The target was a DUF4116 domain-containing protein from Alistipes putredinis.

Target sequence: MTEQEKADIALLERGGRRHNMFMTLPLERRTEVVCNYAVESDGENIRYVPRYMRTEKLCYTAVRNWDYALDYVPEELKTPSMCMAAVERYGPALLFVPEERRTEALCEAAVKNDVWALPSVPDRLKTEQMCMDAVT

Starting nanobody, numbered sequentially along the chain: QVQLVESGGGLVQAGGSLRLSCAASGSTDSIKFMGWYRQAPGKERELVAAIVISGGNTYYADSVKGRFTISRDNAKNTVYLQMNSLKPEDTAVYYCAARLYFRRPDYWGQGTQVTVSS

The two are predicted to dock like this:
């Protein structure tokens, strides 16, 4: 960890959630270390991570921290496990899963989590059991 | 803050039609989903139809599929429920609901009565 990275992390710590200092950092100071810290502190910070820095590890951290993080995960990283983690946290995140990757198991998990996942379930997968789960 | 105002309920004969409207006002840019629930006397509230605001994907409960249509007017931040071929079993208070960007309680309208006589 460089001295600049230590200073930037200290700055993020002092700013907290109310004063998002991460979004103010120039791109060259958004190193892997600083980005990982920022996303661990607040998953919404994935929005300010350059796309090339959105590693699988960082994306998992964001998905576990923020309901909408999956929308900011690169398409190629939307694996079955990443998508499952997202919908288990927040079922309506199913909206951000590519339709061809919306498996029966994923949709069932999403609907069990939250009935508002239902409009994102492909018509080919809507079953009587899935609807019964949503009602209760 | 979001406010939801329903209109269009009333009394109708079986086989008839009604169109419900739900106008959203306030911080409407944050709305991700809108939908219609209904609650008949002695029954639990059920989601009848829902729409994804950005993409337009829809959901319908099996009991209304093919008879009800949810749609949206983006310019007016208004969602409609067109109810055709109404049955006495559709008699209920219908509520507009909205889910915003964050994980928090839904916003609800006051409800509008729909009564279908045989």

All structures and changes in binding described here were computed, not measured.

## Mutant 1: CDR3

R103T+D106Y was predicted to destabilize the complex severely relative to the starting design, the first baseline. The binder's R103 had rested against target D67 and Y90 and hydrogen-bonded to the backbone of R89, while its D106 had touched and hydrogen-bonded to target W116. The mutant could not be placed reliably on the target, so its contacts were unknown. Threonine lacks arginine's reach and tyrosine is much bulkier than aspartate, but the effects of the two mutations could not be separated.

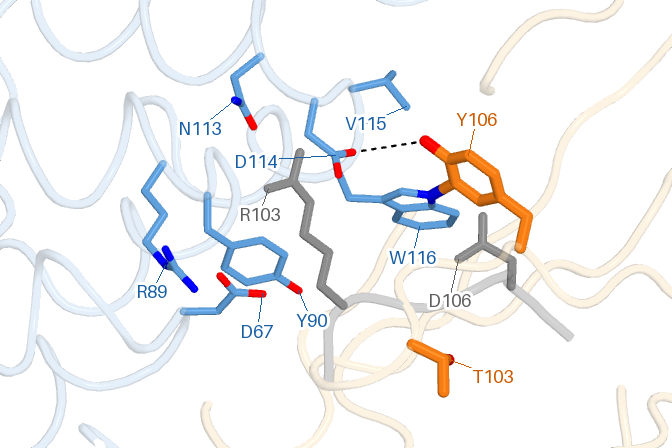
R103T+D106Y near target D67, R89, Y90 and W116, with old side chains in gray, new ones in orange and target residues in blue. In every panel, a dashed line is a polar contact in that particular model; the text counts only contacts that most of the models share.

## Mutant 2: CDR1 and CDR2

K32E+V52I was expected to be a stronger binder and became the baseline. In CDR1, K32 had made no lasting contact, whereas E32 lay against target Y68 and hydrogen-bonded to Y68 and Y90, as suits a carboxylate among tyrosine hydroxyls. In CDR2, I52 kept valine's contacts with target L95 and P119, offering a little more hydrocarbon to this nonpolar patch. Either mutation could have supplied the gain.

Elsewhere in the binder, F102 settled against target Y68, L100 lost its backbone hydrogen bond to that residue, and F33 and A50 drew away from target P119.

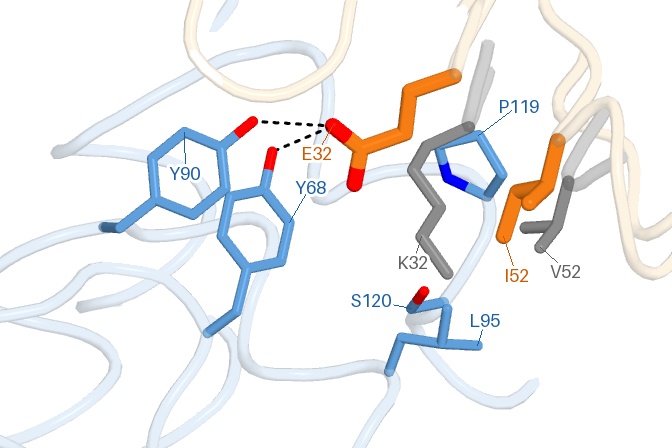
K32E+V52I with target Y68, Y90, L95, P119 and S120.

## Mutant 3: CDR1 and CDR2

A much weaker binder was expected from E32D+M34R+N57I, and no dependable model of the complex emerged. In the baseline, E32 had engaged target Y68 and Y90, M34 had only grazed W116, and N57 had lain against P119. Position 34 usually points into a nanobody's core, so a charge there may have disturbed the fold, although the other mutations could also have contributed.

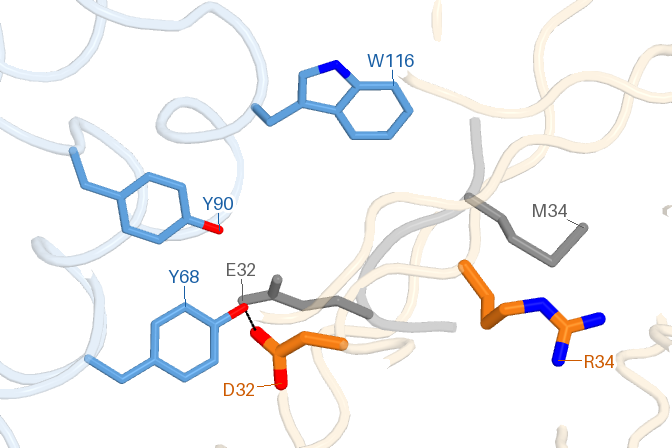
E32D and M34R with target Y68, Y90 and W116.

## Mutant 4: CDR2

N57Y+T58Y was predicted to destabilize the complex greatly. The binder's N57 had touched target P119, and the backbone of T58 had hydrogen-bonded to target K126. A backbone bond needs no particular side chain, but it does need the chain to stay in place. Adjacent aromatic rings may have crowded or reshaped this segment, though the mutant's position was too uncertain to tell.

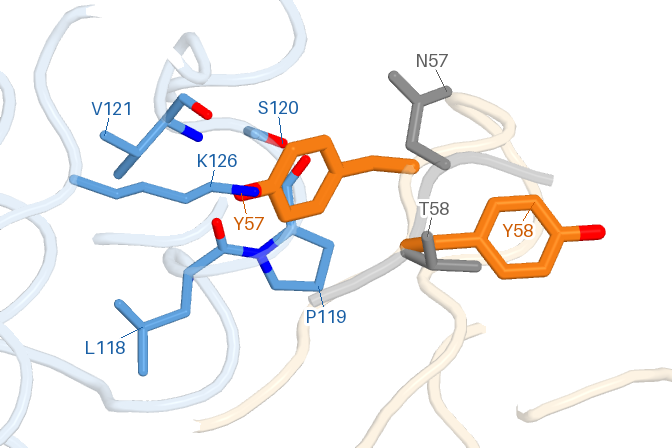
N57Y+T58Y laid onto the baseline's pose, near target L118, P119, S120 and K126.

## Mutant 5: CDR1 and CDR2

G35R+Y59L was expected to be a far weaker binder, with no well-defined placement on the target. The binder's G35 had sat just within reach of target W116, where an arginine would probably have found little room. Its Y59 had spread across target L118, P119, K126 and C131, a surface that the smaller leucine would cover less fully. Both crowding and lost coverage were plausible causes.

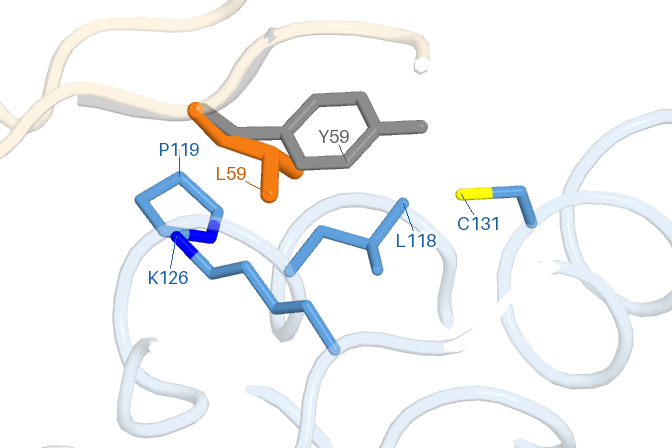
Y59L laid onto the baseline's pose, with target L118, P119, K126 and C131.

## Mutant 6: CDR1 and CDR3

E32R+F102M was predicted to leave stability essentially unchanged and was not kept. R32 gave up glutamate's hydrogen bonds and only brushed target Y68, L95 and F96. In CDR3, the flexible M102 preserved phenylalanine's contacts with target W66 and Y68, reached E44, and made a backbone hydrogen bond to Y68. A gain at one site may have offset a loss at the other, or the glutamate's bonds may have been worth little.

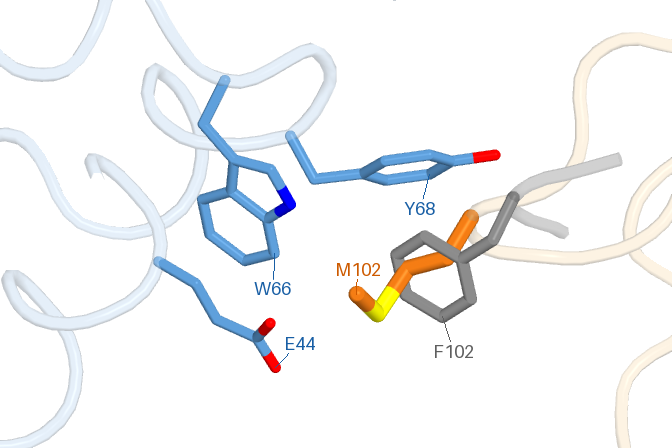
F102M with target E44, W66 and Y68.

## Mutant 7: CDR1 and CDR3

For F33L+M34D+Y101A, the prediction was a strongly destabilized complex, whose geometry could not be established. The binder's F33 had lain against target P92 and W116, and its Y101 against target Y68. The mutations removed both rings and again put a charge at position 34, previously only marginally in touch with W116. Lost surface and a disturbed core could each have explained the result.

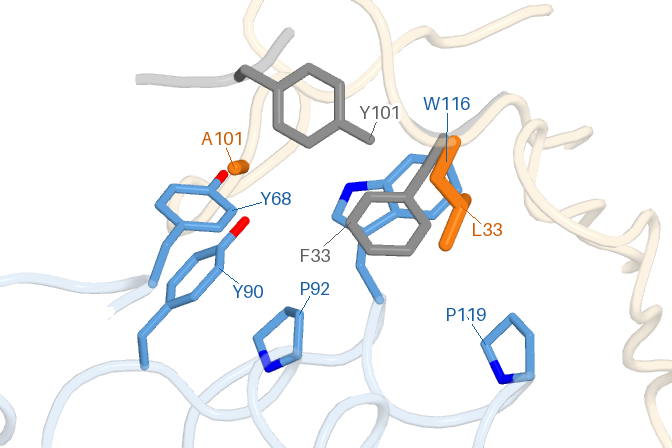
F33L and Y101A laid onto the baseline's pose, with target Y68, Y90, P92, W116 and P119.

## Mutant 8: CDR1 and CDR3

T28V+Y101R+R103T was predicted to stabilize the complex and replaced the baseline. R101 still lay against target Y68, as tyrosine had, and added a salt bridge to D71. Arginine can line an aromatic ring while its charged tip reaches a carboxylate, making this the likeliest source of the gain, although it was not tested alone.

Binder position 28 made no lasting contact before or after. R103 had already lost its steady contacts in the preceding baseline, and T103 merely skimmed target Y90. Thus R103T, also present in mutant 1, was acceptable in this setting. The binder's F33 and A50 regained target P119, while E32 gained contact with L95 and lost its hydrogen bond to Y90.

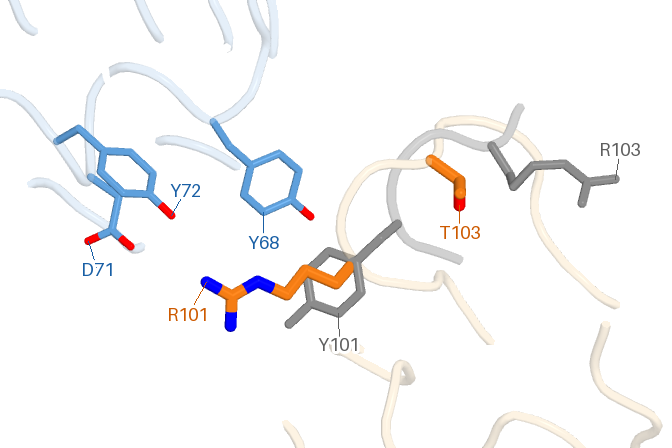
Y101R and R103T with target Y68, D71 and Y72.

## Mutant 9: CDR2 and CDR3

I52L+T58H+D106F was expected to bind far more weakly. I52 had fitted against target L95, P119 and S120, but the differently branched leucine kept only a faint contact with L95. H58 lost the backbone hydrogen bond to target K126, and F106 touched W116 without aspartate's hydrogen bond. The binder's A50 also left P119, R99 lost a hydrogen bond to Y90, and R101 lost its salt bridge to D71. The loosening was too widespread to assign to one mutation.

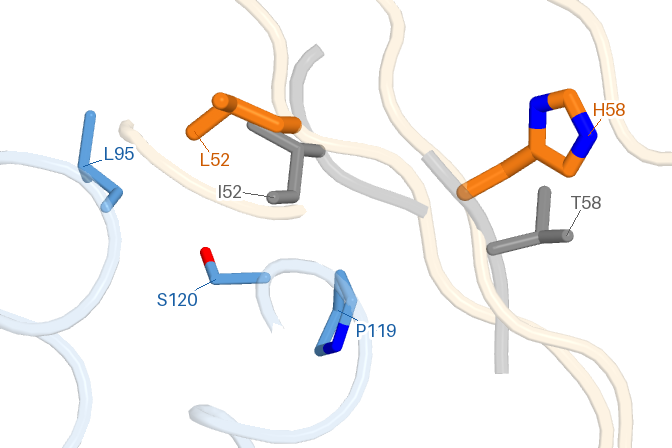
I52L and T58H with target L95, P119 and S120.

## Mutant 10: CDR1 and CDR3

F33Y+R101H+F102L was predicted to destabilize the complex. Y33 retained target P92 and W116 but lost P119, as did A50, while E32 and I52 lost L95. The added hydroxyl may have suited this nonpolar patch poorly. H101, shorter than arginine and mostly neutral, stayed against target Y68 without the salt bridge to D71. L102 kept its contact and backbone bond with Y68 but no longer reached W66.

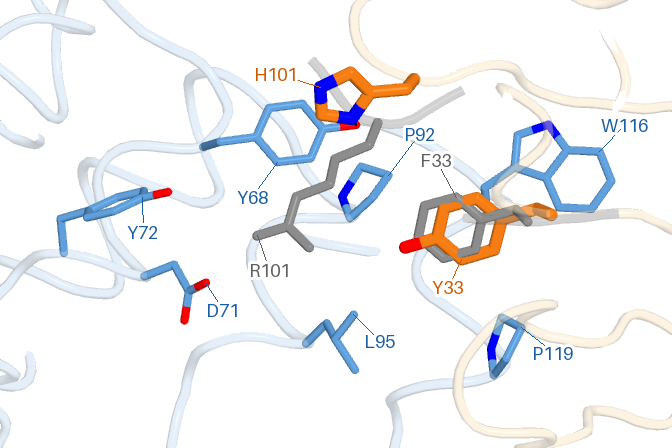
F33Y and R101H with target Y68, D71, Y72, P92, L95, W116 and P119.

## Mutant 11: CDR1 and CDR2

No appreciable change in binding was expected from S30R+I53V+N57D, and the baseline stayed. Binder positions 30 and 53 had no steady partners in either form, and D57 only grazed target P119, as asparagine had. These peripheral sites apparently tolerated the new charges and smaller side chain, even though F33 slipped off P119.

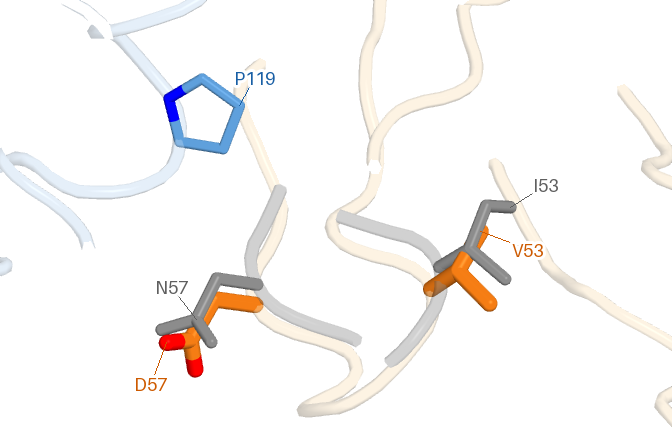
I53V and N57D with target P119.

## Mutant 12: CDR2 and CDR3

T58L+Y59W+L100M was expected to bind about as well as the baseline and was not adopted. L58 preserved the backbone hydrogen bond to target K126, showing that it did not require threonine. W59 covered target L118 and P119 as tyrosine had, and M100, like leucine, scarcely met Y68. The binder's E32 lost its hydrogen bond to Y68 and F33 its contact with P119, which suggested that neither was indispensable.

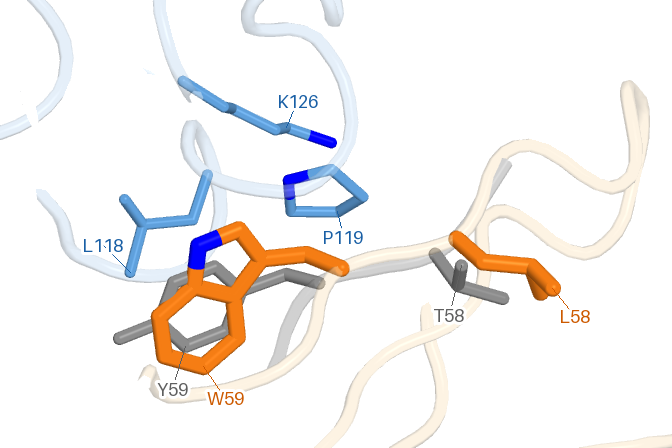
T58L and Y59W with target L118, P119 and K126.

## Mutant 13: CDR3

A98T+D106G was predicted to give a less stable complex. Binder position 98 remained at the fringe of target W116, but glycine removed D106's contact and hydrogen bond with that residue. The framework's Y37 gained a hydrogen bond to W116 and L47 a contact with it, while F33 shifted from P119 to L95 and E32 lost its hold on Y68 and L95. The new contacts apparently did not compensate. Losing aspartate was a plausible cause, though a contribution from A98T could not be excluded.

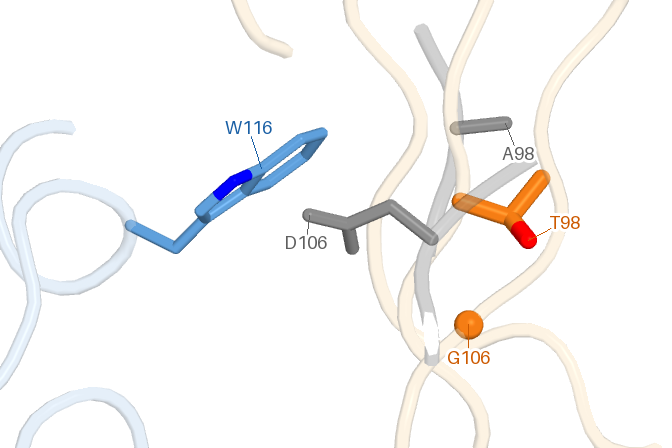
A98T+D106G with target W116.

## Mutant 14: CDR1 and CDR3

F33L+A97T+R101H was expected to be a much weaker binder. L33 kept target W116 but lost P92 and P119, consistent with a need for phenylalanine's broad ring. H101 lost the salt bridge to target D71 and hardly reached Y68. T97 still touched W116, but its extra bulk may have nudged the indole, since the binder's Y37 lost contact with it. E32 and A50 also parted from target L95 and P119, respectively.

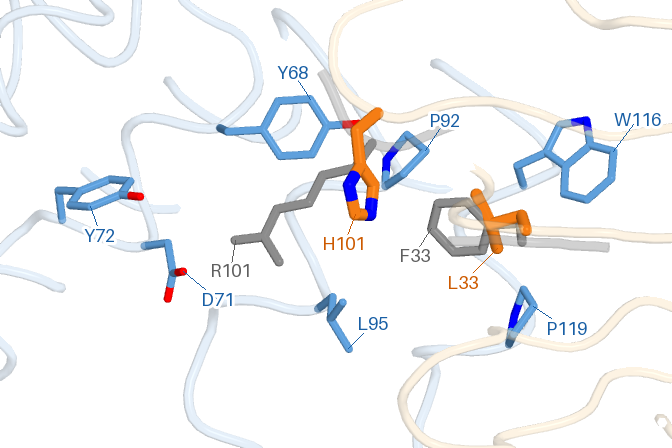
F33L and R101H with target Y68, D71, Y72, P92, L95, W116 and P119.

## Mutant 15: CDR1 and CDR2

F33M+N57Q was predicted to destabilize the complex. M33 held target P92 and W116 but not P119, and the binder's E32 and A50 again lost L95 and P119. Q57 remained as marginal to P119 as asparagine had been. The contacts therefore pointed to position 33, where a flexible chain probably filled the space less well than a flat ring.

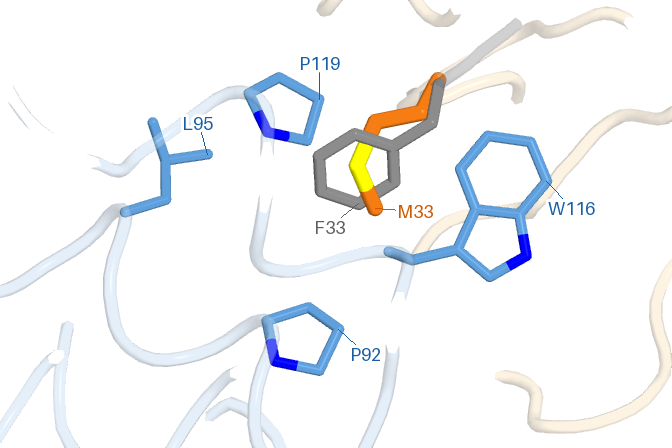
F33M with target P92, L95, W116 and P119.

## What the predictions favored

The best design was mutant 8, carrying T28V+K32E+V52I+Y101R+R103T. It was expected to be a far stronger binder than the starting nanobody, and its interface was modelled with confidence.

Final sequence: QVQLVESGGGLVQAGGSLRLSCAASGSVDSIEFMGWYRQAPGKERELVAAIIISGGNTYYADSVKGRFTISRDNAKNTVYLQMNSLKPEDTAVYYCAARLRFTRPDYWGQGTQVTVSS

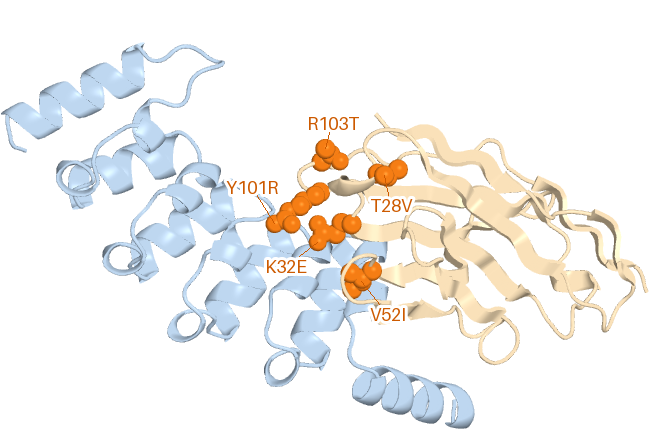
The final complex, with the target in pale blue, the binder in pale orange and side chains that differ from the start as orange spheres.

The predictions favored enclosing target W116 with binder F33, Y37, A50, A97, R99 and the hydrogen-bonding D106, with L47 against neighboring V115. Every mutant that replaced F33 or D106 fared worse, although each carried other mutations. The nonpolar stretch of target L95, L118 and P119 was well served by a β-branched residue at 52 and a large aromatic at 59, with the backbone at 58 bonded to K126.

Around the target's acidic groups, the models favored arginines: R99 paired with D114, R101 with D71 and R104 with D67, the last despite lying near the positive R89. Target W66 and Y68 accepted phenylalanine or methionine at binder position 102. E32 suited the neighborhood of Y68, though its hydrogen bonds appeared dispensable, and peripheral positions 30 and 53 tolerated change.

The predictions argued against charges at 34, added bulk at 35 or 97, paired aromatics at 57 and 58, leucine at 52 or 59, and short side chains at 101. These cautions all came from combined mutations, so they described unfavorable designs more securely than individual residues.